Editing a minibinder against an HTH gntR-type domain-containing protein

The target is an HTH gntR-type domain-containing protein.

Target sequence: MSLAVRIDLDSPTPHYEQLRAQLAALVTAGDLADGQRLPTVRALANDLGIAPGTVARTYRDLEAAGLVTTRRRVGTLVTAPAATLSRAAVTDAAARFVRLARDHALTDTEIRDVVAAALLVDRRPGGEQPGDDRSGDDRSATVSAG

Starting binder sequence: MTLYEVKIEFYVLNPGGKWVPDFSIKDYYDAEDADAAERLAFEDFSQVDENDPPRRPYYVRVRARLAPPA

Here is the predicted structure of the unmutated complex.
Amino acid sequence: MSLAVRIDLDSPTPHYEQLRAQLAALVTAGDLADGQRLPTVRALANDLGIAPGTVARTYRDLEAAGLVTTRRRVGTLVTAPAATLSRAAVTDAAARFVRLARDHALTDTEIRDVVAAALLVDRRPGGEQPGDDRSGDDRSATVSAG
Amino acid sequence: MTLYEVKIEFYVLNPGGKWVPDFSIKDYYDAEDADAAERLAFEDFSQVDENDPPRRPYYVRVRARLAPPA
């Protein structure tokens, strides 16, 4: 049993955070099915070449976030959150968009730029917007003293 | 070889400088006796990634018993 998880040893992001983020993304995207069994802590640690304590803490944090459940002698099972199940249409649309963009030879960077532009056009009050450029406006009134 | 259940307790250093329990897991080892199971679990879970230290310092305590029925 192998997971589509890869630890980038050259990344400034800690191995623990890389693993947590990737596993959380797989669960929330539905790539890991509700009730699916994850590898044992030791098996995953061996496959990734990282300390078993790192994996154990990752599983514990995923359980605290409601994304997995640990059962005695059964192991760690995926718990798909209700929001993940209701987001299936959005996930499917994103996959179709990426495929279309790749068919038109867009790079990963260009794909991200297209999404960022779409977010700017469809602005919503009170929403969180990663990479929003509005805080960096170039008006002269924004000159800071340092 | 006999199947042992080993409880691995993780302890972390709190802001007051005291070691406190954080969480625990259970794992299963085929070993000749409880002491051997504990040694295997301790070796597995005391490892740290030299290039990726944990967010907080920790150590583990291990205790084995014969594996109970599922």

Structures and binding outcomes alike are a computer model's predictions, not measurements.

The first mutant puts asparagine in place of the binder's Asp22 and is predicted to be a far worse binder than the starting design, our initial reference. Asp22, on the second strand, only grazes the target's Arg60, and the mutant has no reliable placement on the target. Losing a negative charge near an arginine may matter, but so faint a contact hardly explains the size of the drop.

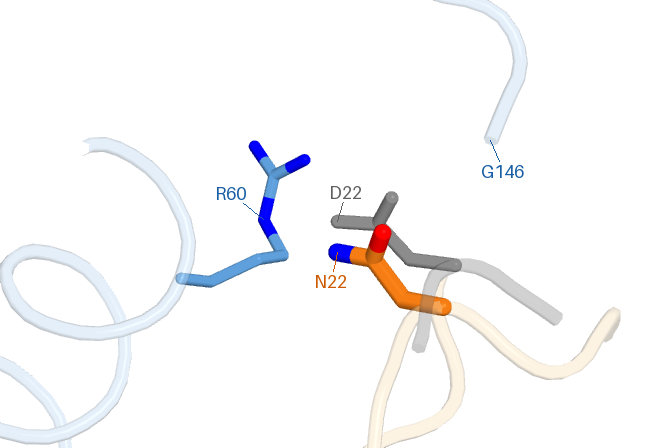
Asparagine in place of Asp22 near the target's Arg60, with the old side chain gray, the new one orange and target residues blue. Only one of the repeated predictions is pictured each time, with dashes for its possible hydrogen bonds; some don't hold up in repeat predictions, and the text doesn't count them.

With aspartate in place of Pro68, the prediction is that binding goes down. The backbone of this loop proline hydrogen-bonds to the target's Arg73, whereas aspartate makes no lasting contact. Proline's ring restricts the backbone and may hold it ready for that bond.

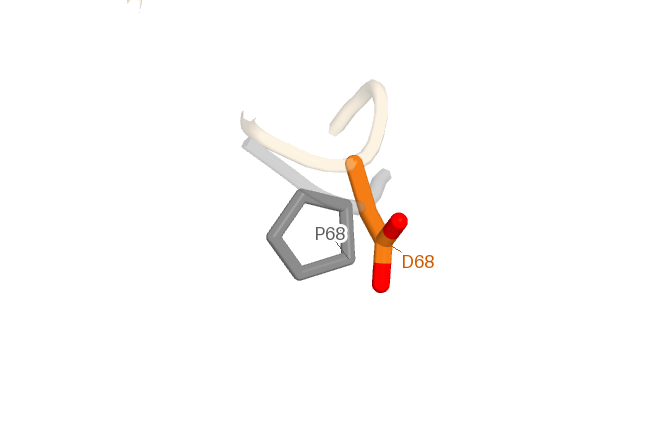
Aspartate in place of the binder's Pro68.

For glutamine in place of Tyr29 together with aspartate in place of Phe45, the predicted change in binding is a large decrease. Tyr29 lies against the target's Arg42 and hydrogen-bonds to it, while Phe45, on the binder's helix, covers the target's Val41 and Pro52. With both rings gone, no dependable pose emerges, and neither edit can be blamed alone.

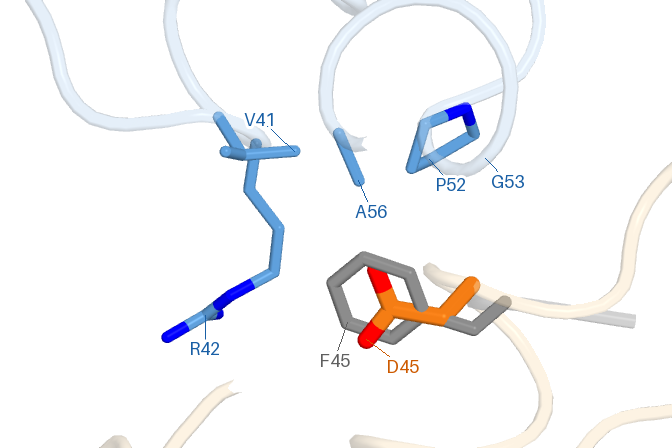
Aspartate in place of Phe45, with the target's Val41, Arg42 and Pro52.

With glutamine in place of Phe23 and glutamate in place of Pro69, the binder is expected to rank far below the reference. Phe23, on the second strand, rests on the target's helical residues Ala56, Arg57 and Arg60, while Pro69 merely brushes the target's Arg73. The mutant's position is uncertain. The lost ring is the likelier cause, though the pairing leaves that open.

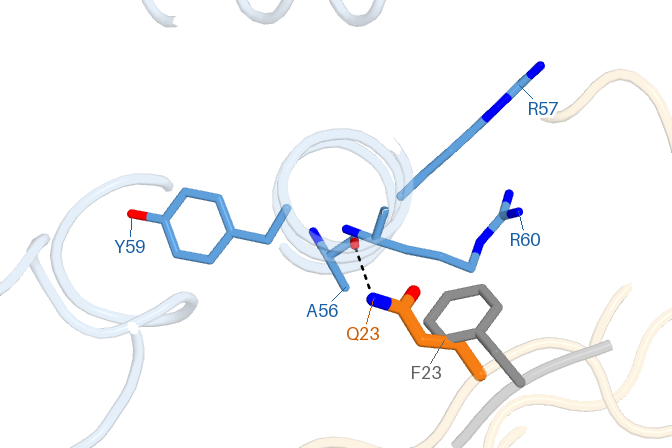
Glutamine in place of Phe23, with the target's Ala56, Arg57 and Arg60.

Tyrosine in place of Asp27 leaves the design a weaker binder in the prediction. This second-strand aspartate forms a salt bridge with the target's Arg42, but tyrosine only skims the neighboring Val41. The binder shifts, gaining contacts with the target's Arg72 and Arg73, while its Tyr28 loses a backbone hydrogen bond to Arg42 and its Tyr29 stops packing there. The salt bridge seems to help align the strand.

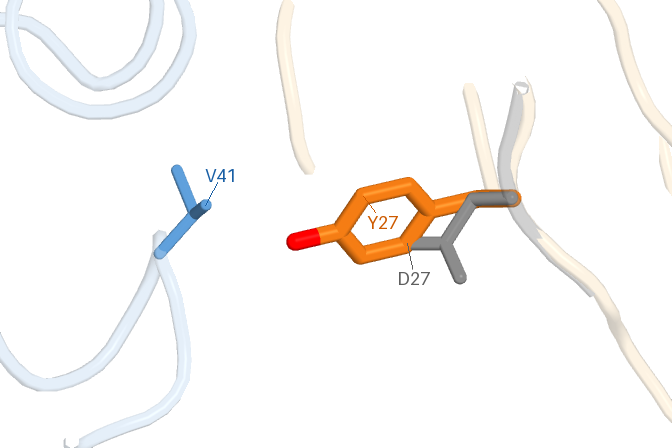
Tyrosine in place of Asp27, beside the target's Val41.

Once lysine is introduced in place of Ile25, the modelled interaction weakens sharply. Ile25, also on the second strand, lightly touches the target's Ala56, and the mutant finds no convincing pose. A charged amine is probably costly beside this nonpolar patch, especially on a face rich in arginines.

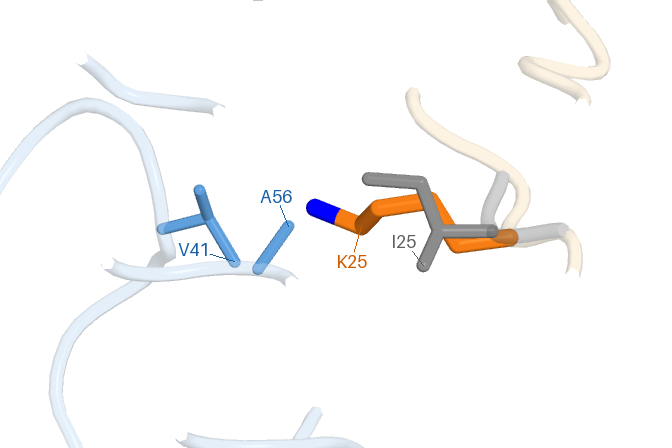
Lysine in place of Ile25, with the target's Val41 and Ala56.

Aspartate in place of Phe23, with threonine in place of Lys26, is predicted to make a much worse binder. In the reference, Lys26 sits near the target's like-charged Arg72, so removing its charge could ease repulsion. Yet the mutant cannot be placed reliably, and any relief is presumably outweighed by losing Phe23's packing against the target helix.

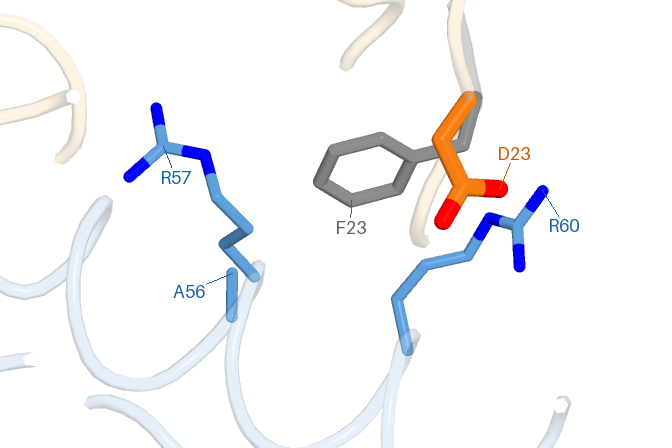
Aspartate in place of Phe23, with the target's Ala56, Arg57 and Arg60.

For phenylalanine in place of Asp52, the computed call is that binding is down. This loop aspartate nestles against the target's Pro14 and His15 and hydrogen-bonds to the His15 backbone. Phenylalanine keeps only the Pro14 contact, and the pose moves. Its ring apparently cannot make up for the lost hydrogen bond.

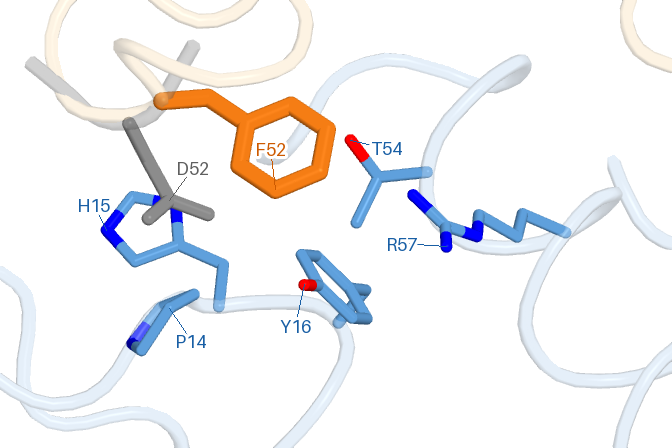
Phenylalanine in place of Asp52, with the target's Pro14, His15 and Tyr16.

The expected effect of histidine in place of Phe45 is a large decrease in binding. Phenylalanine's contacts with the target's Val41 and Pro52 give way to an unsettled pose. Histidine is aromatic too, but smaller and more polar, which suggests that this patch needs hydrophobic surface and that a ring alone is insufficient.

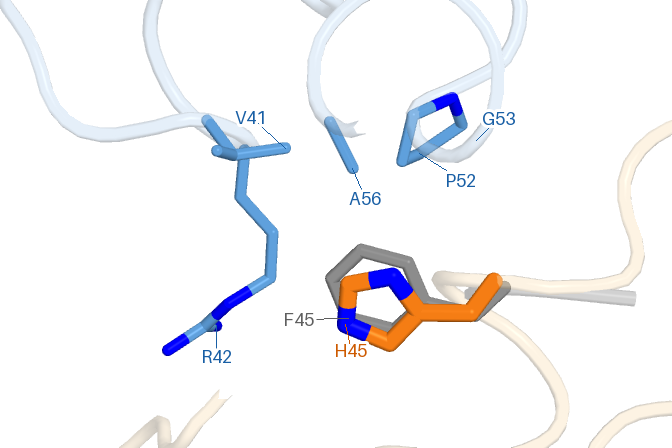
Histidine in place of Phe45, with the target's Val41, Pro52 and Gly53.

With aspartate in place of Glu5 and valine in place of Phe23, the mutant ranks far below the reference in predicted binding. Glu5, on the first strand, forms a salt bridge with the target's Arg72. Aspartate may be too short to reach it, and valine too small to span the helical surface Phe23 covers. The mutant has no trustworthy pose, and the two effects cannot be separated.

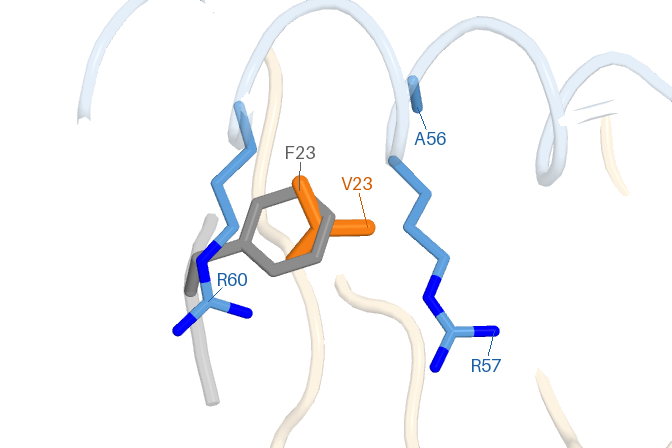
Valine in place of Phe23, with the target's Ala56, Arg57 and Arg60.

Isoleucine in place of Phe45 and asparagine in place of Asp52 leave a much weaker predicted binder, again with no clear placement. Isoleucine is hydrophobic but offers the target's Val41 and Pro52 no flat ring, and asparagine removes the charge facing the target's His15 backbone. Either or both could be responsible.

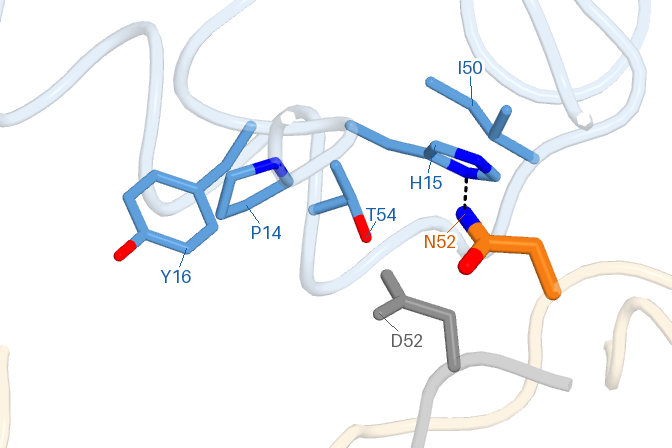
Asparagine in place of Asp52, with the target's Pro14, His15 and Tyr16.

Once aspartate stands in place of Arg55, the modelled interaction stays about the same. The loop arginine leans on the target's Tyr16, and aspartate hydrogen-bonds to it instead, seemingly an even trade. The starting design remains the reference.

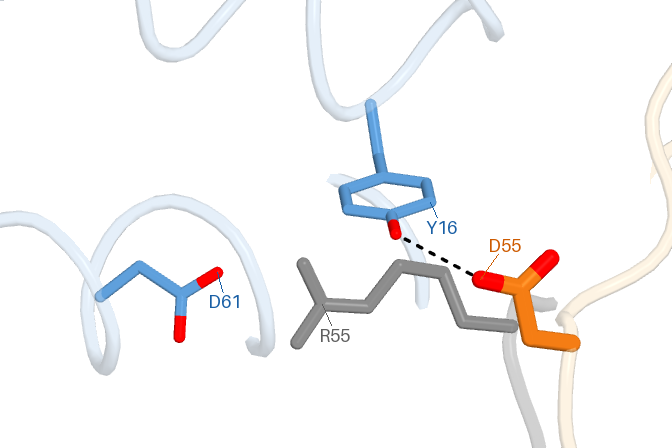
Aspartate in place of Arg55, with the target's Tyr16 and Asp61.

Aspartate in place of Arg65 is predicted to give a better binder. Arg65, on the third strand, lies close to the target's Arg72. Aspartate makes no persistent contact, so the gain plausibly comes from removing repulsion. Elsewhere, the binder's Tyr28 and Pro68 add contacts with the target's Arg73, and its Asp49 trades the target's Ile50 and Ala51 for a hydrogen bond to His15. This mutant becomes the reference.

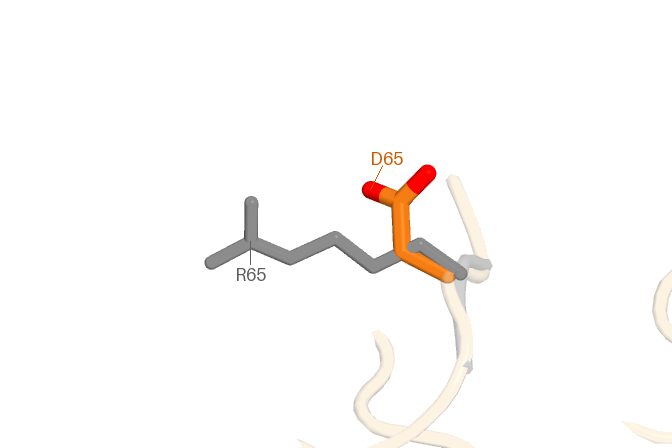
Aspartate in place of the binder's Arg65.

For lysine in place of Leu3, predicted binding is far down on the new reference. Leu3, on the first strand, just reaches the target's Arg73, while lysine holds no stable contact. The binder's Tyr28 also loses its packing and hydrogen bond with Arg73, and its Tyr29 loses a hydrogen bond to the target's Arg42. Repulsion between the lysine and Arg73 is a reasonable explanation.

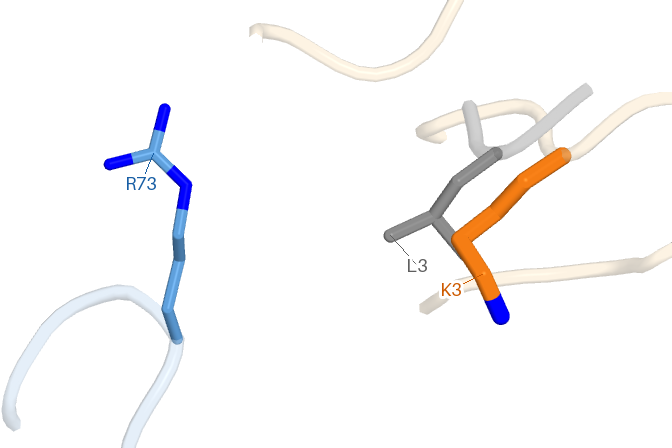
Lysine in place of Leu3, near the target's Arg73.

The computed change for tryptophan in place of Phe45 is a large decrease in binding. In this reference, Phe45 touches the target's Val41, Arg42 and Pro52. Tryptophan keeps Val41 and Pro52, but the binder shifts: its Phe10 leaves the target's Ala56, and its Tyr28 loses hydrogen bonds to the target's Arg42 and Arg73. The larger ring probably pushes the strands out of position.

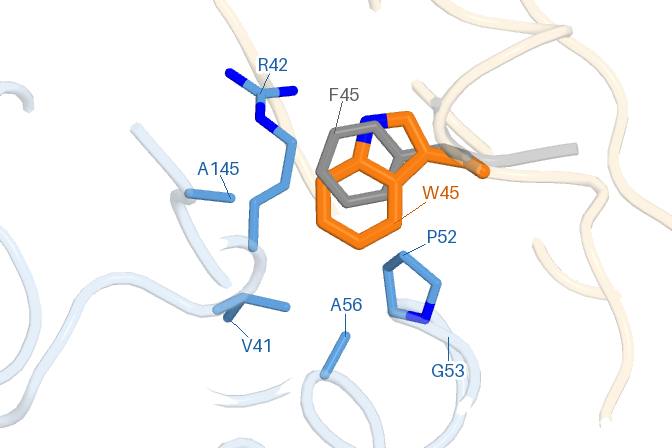
Tryptophan in place of Phe45, with the target's Val41, Arg42 and Pro52.

With arginine in place of Lys26, the binder is expected to rank above the reference. Both side chains put a positive charge near the target's Arg72, but arginine also packs against it. The flat guanidinium groups of arginines can stack despite their like charges, which may explain the gain. Arg26 joins Asp65 in the reference.

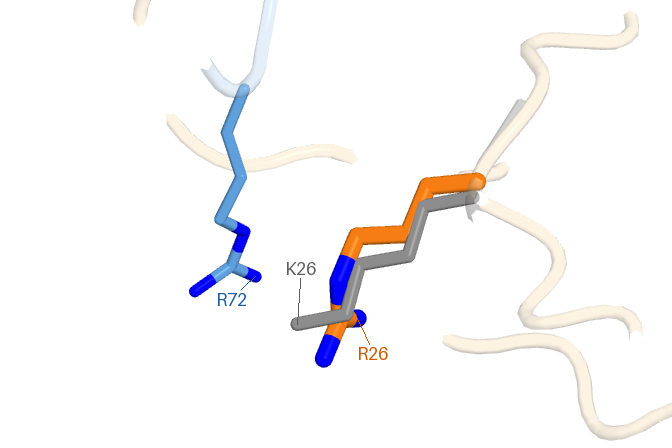
Arginine in place of Lys26, beside the target's Arg72.

Histidine in place of Ile25 and glycine in place of Pro54 leave the design a stronger predicted binder. Ile25 rests on the target's Ala56, and histidine reaches Val41 as well, probably without the full charge that lysine brings. Pro54 has no regular contact, while glycine grazes the target's Pro14 and may loosen the binder's loop. The binder's Asp49 regains the target's Ile50 and Ala51, although some contacts with the target's Arg42 and Ala56 lapse. Neither edit can take sole credit, and both are carried forward.

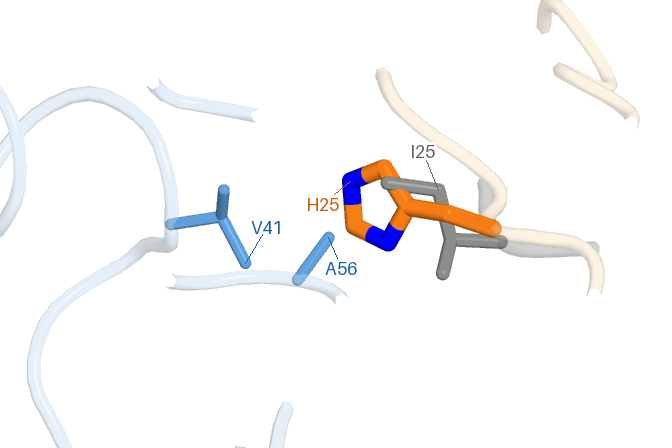
Histidine in place of Ile25, with the target's Val41 and Ala56.

Once glutamate is in place of Phe45 and alanine in place of Gly54, the modelled interaction weakens greatly. Phe45's packing over the target's Val41, Pro52 and Gly53 gives way to a hydrogen bond with the Gly53 backbone, and the binder's His25 loses Val41. Alanine settles against the target's Pro14 and Tyr16. Given the earlier edits at position 45, glutamate is the likelier cause.

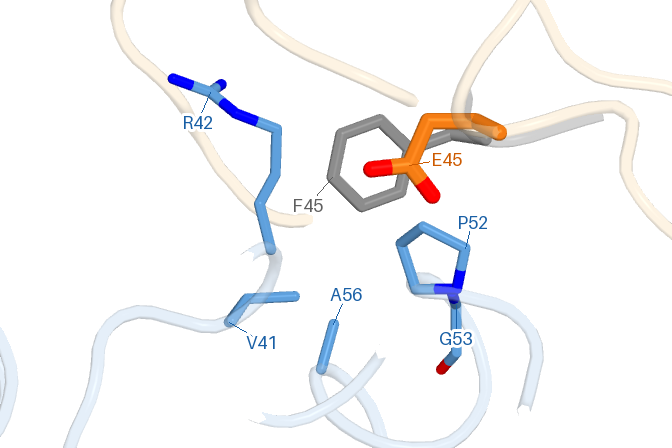
Glutamate in place of Phe45, with the target's Val41, Pro52 and Gly53.

Arginine in place of the binder's Phe42 is predicted to be a roughly neutral change. Neither side chain at this helix position keeps contact with the target, which probably explains the indifference. The edit is not kept.

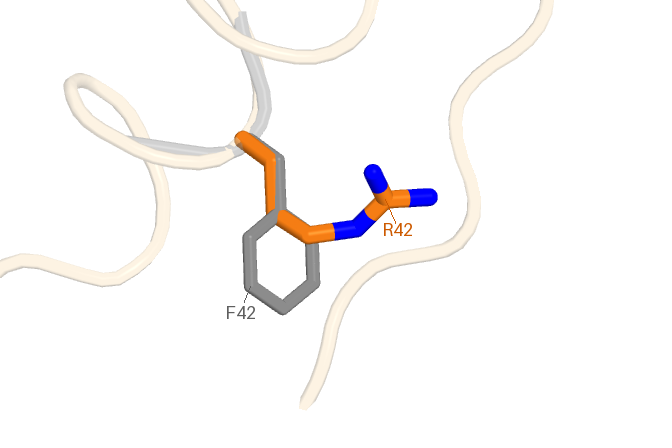
Arginine in place of the binder's Phe42.

The best design overall carries His25, Arg26, Gly54 and Asp65. It is predicted to bind far better than the starting design, and its interface is modelled with confidence.

Final binder sequence: MTLYEVKIEFYVLNPGGKWVPDFSHRDYYDAEDADAAERLAFEDFSQVDENDPGRRPYYVRVRADLAPPA

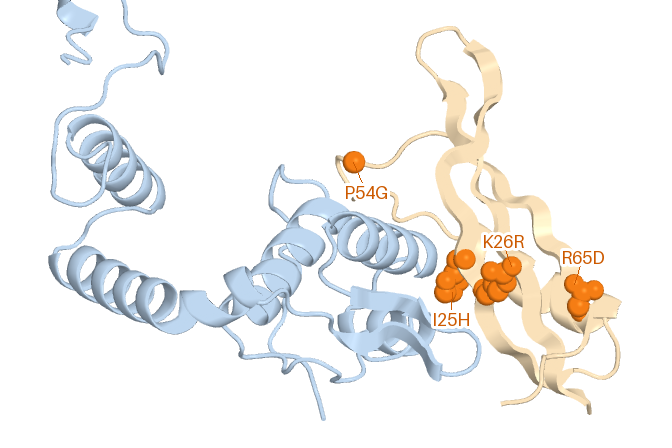
The whole final complex, with the target pale blue, the binder pale orange and the side chains that differ from the start as orange spheres.

The predictions favor two phenylalanine anchors on the binder: Phe45 over the target's Val41, Pro52 and Gly53, and Phe23 against its Ala56, Arg57 and Arg60. The evidence is firmer for Phe45, since Phe23 is only ever changed alongside another residue. They also favor the binder's His25 beside the target's Val41 and Ala56, at least when paired with glycine at position 54.

Around these anchors, the predictions favor Asp27 in a salt bridge with the target's Arg42, Asp52 bonded to the backbone of the target's His15, and Tyr28 and Pro68 holding the target's Arg73. Near the target's Arg72, the favored binder keeps Glu5, has aspartate at position 65 and uses an arginine that can pack at position 26. Binder positions 42 and 55 appear tolerant. The things to avoid are polar or differently shaped replacements for the anchors, aromatic rings in place of Asp27 or Asp52, aspartate in place of Pro68, and positive charge at binder positions 3, 25 and 65.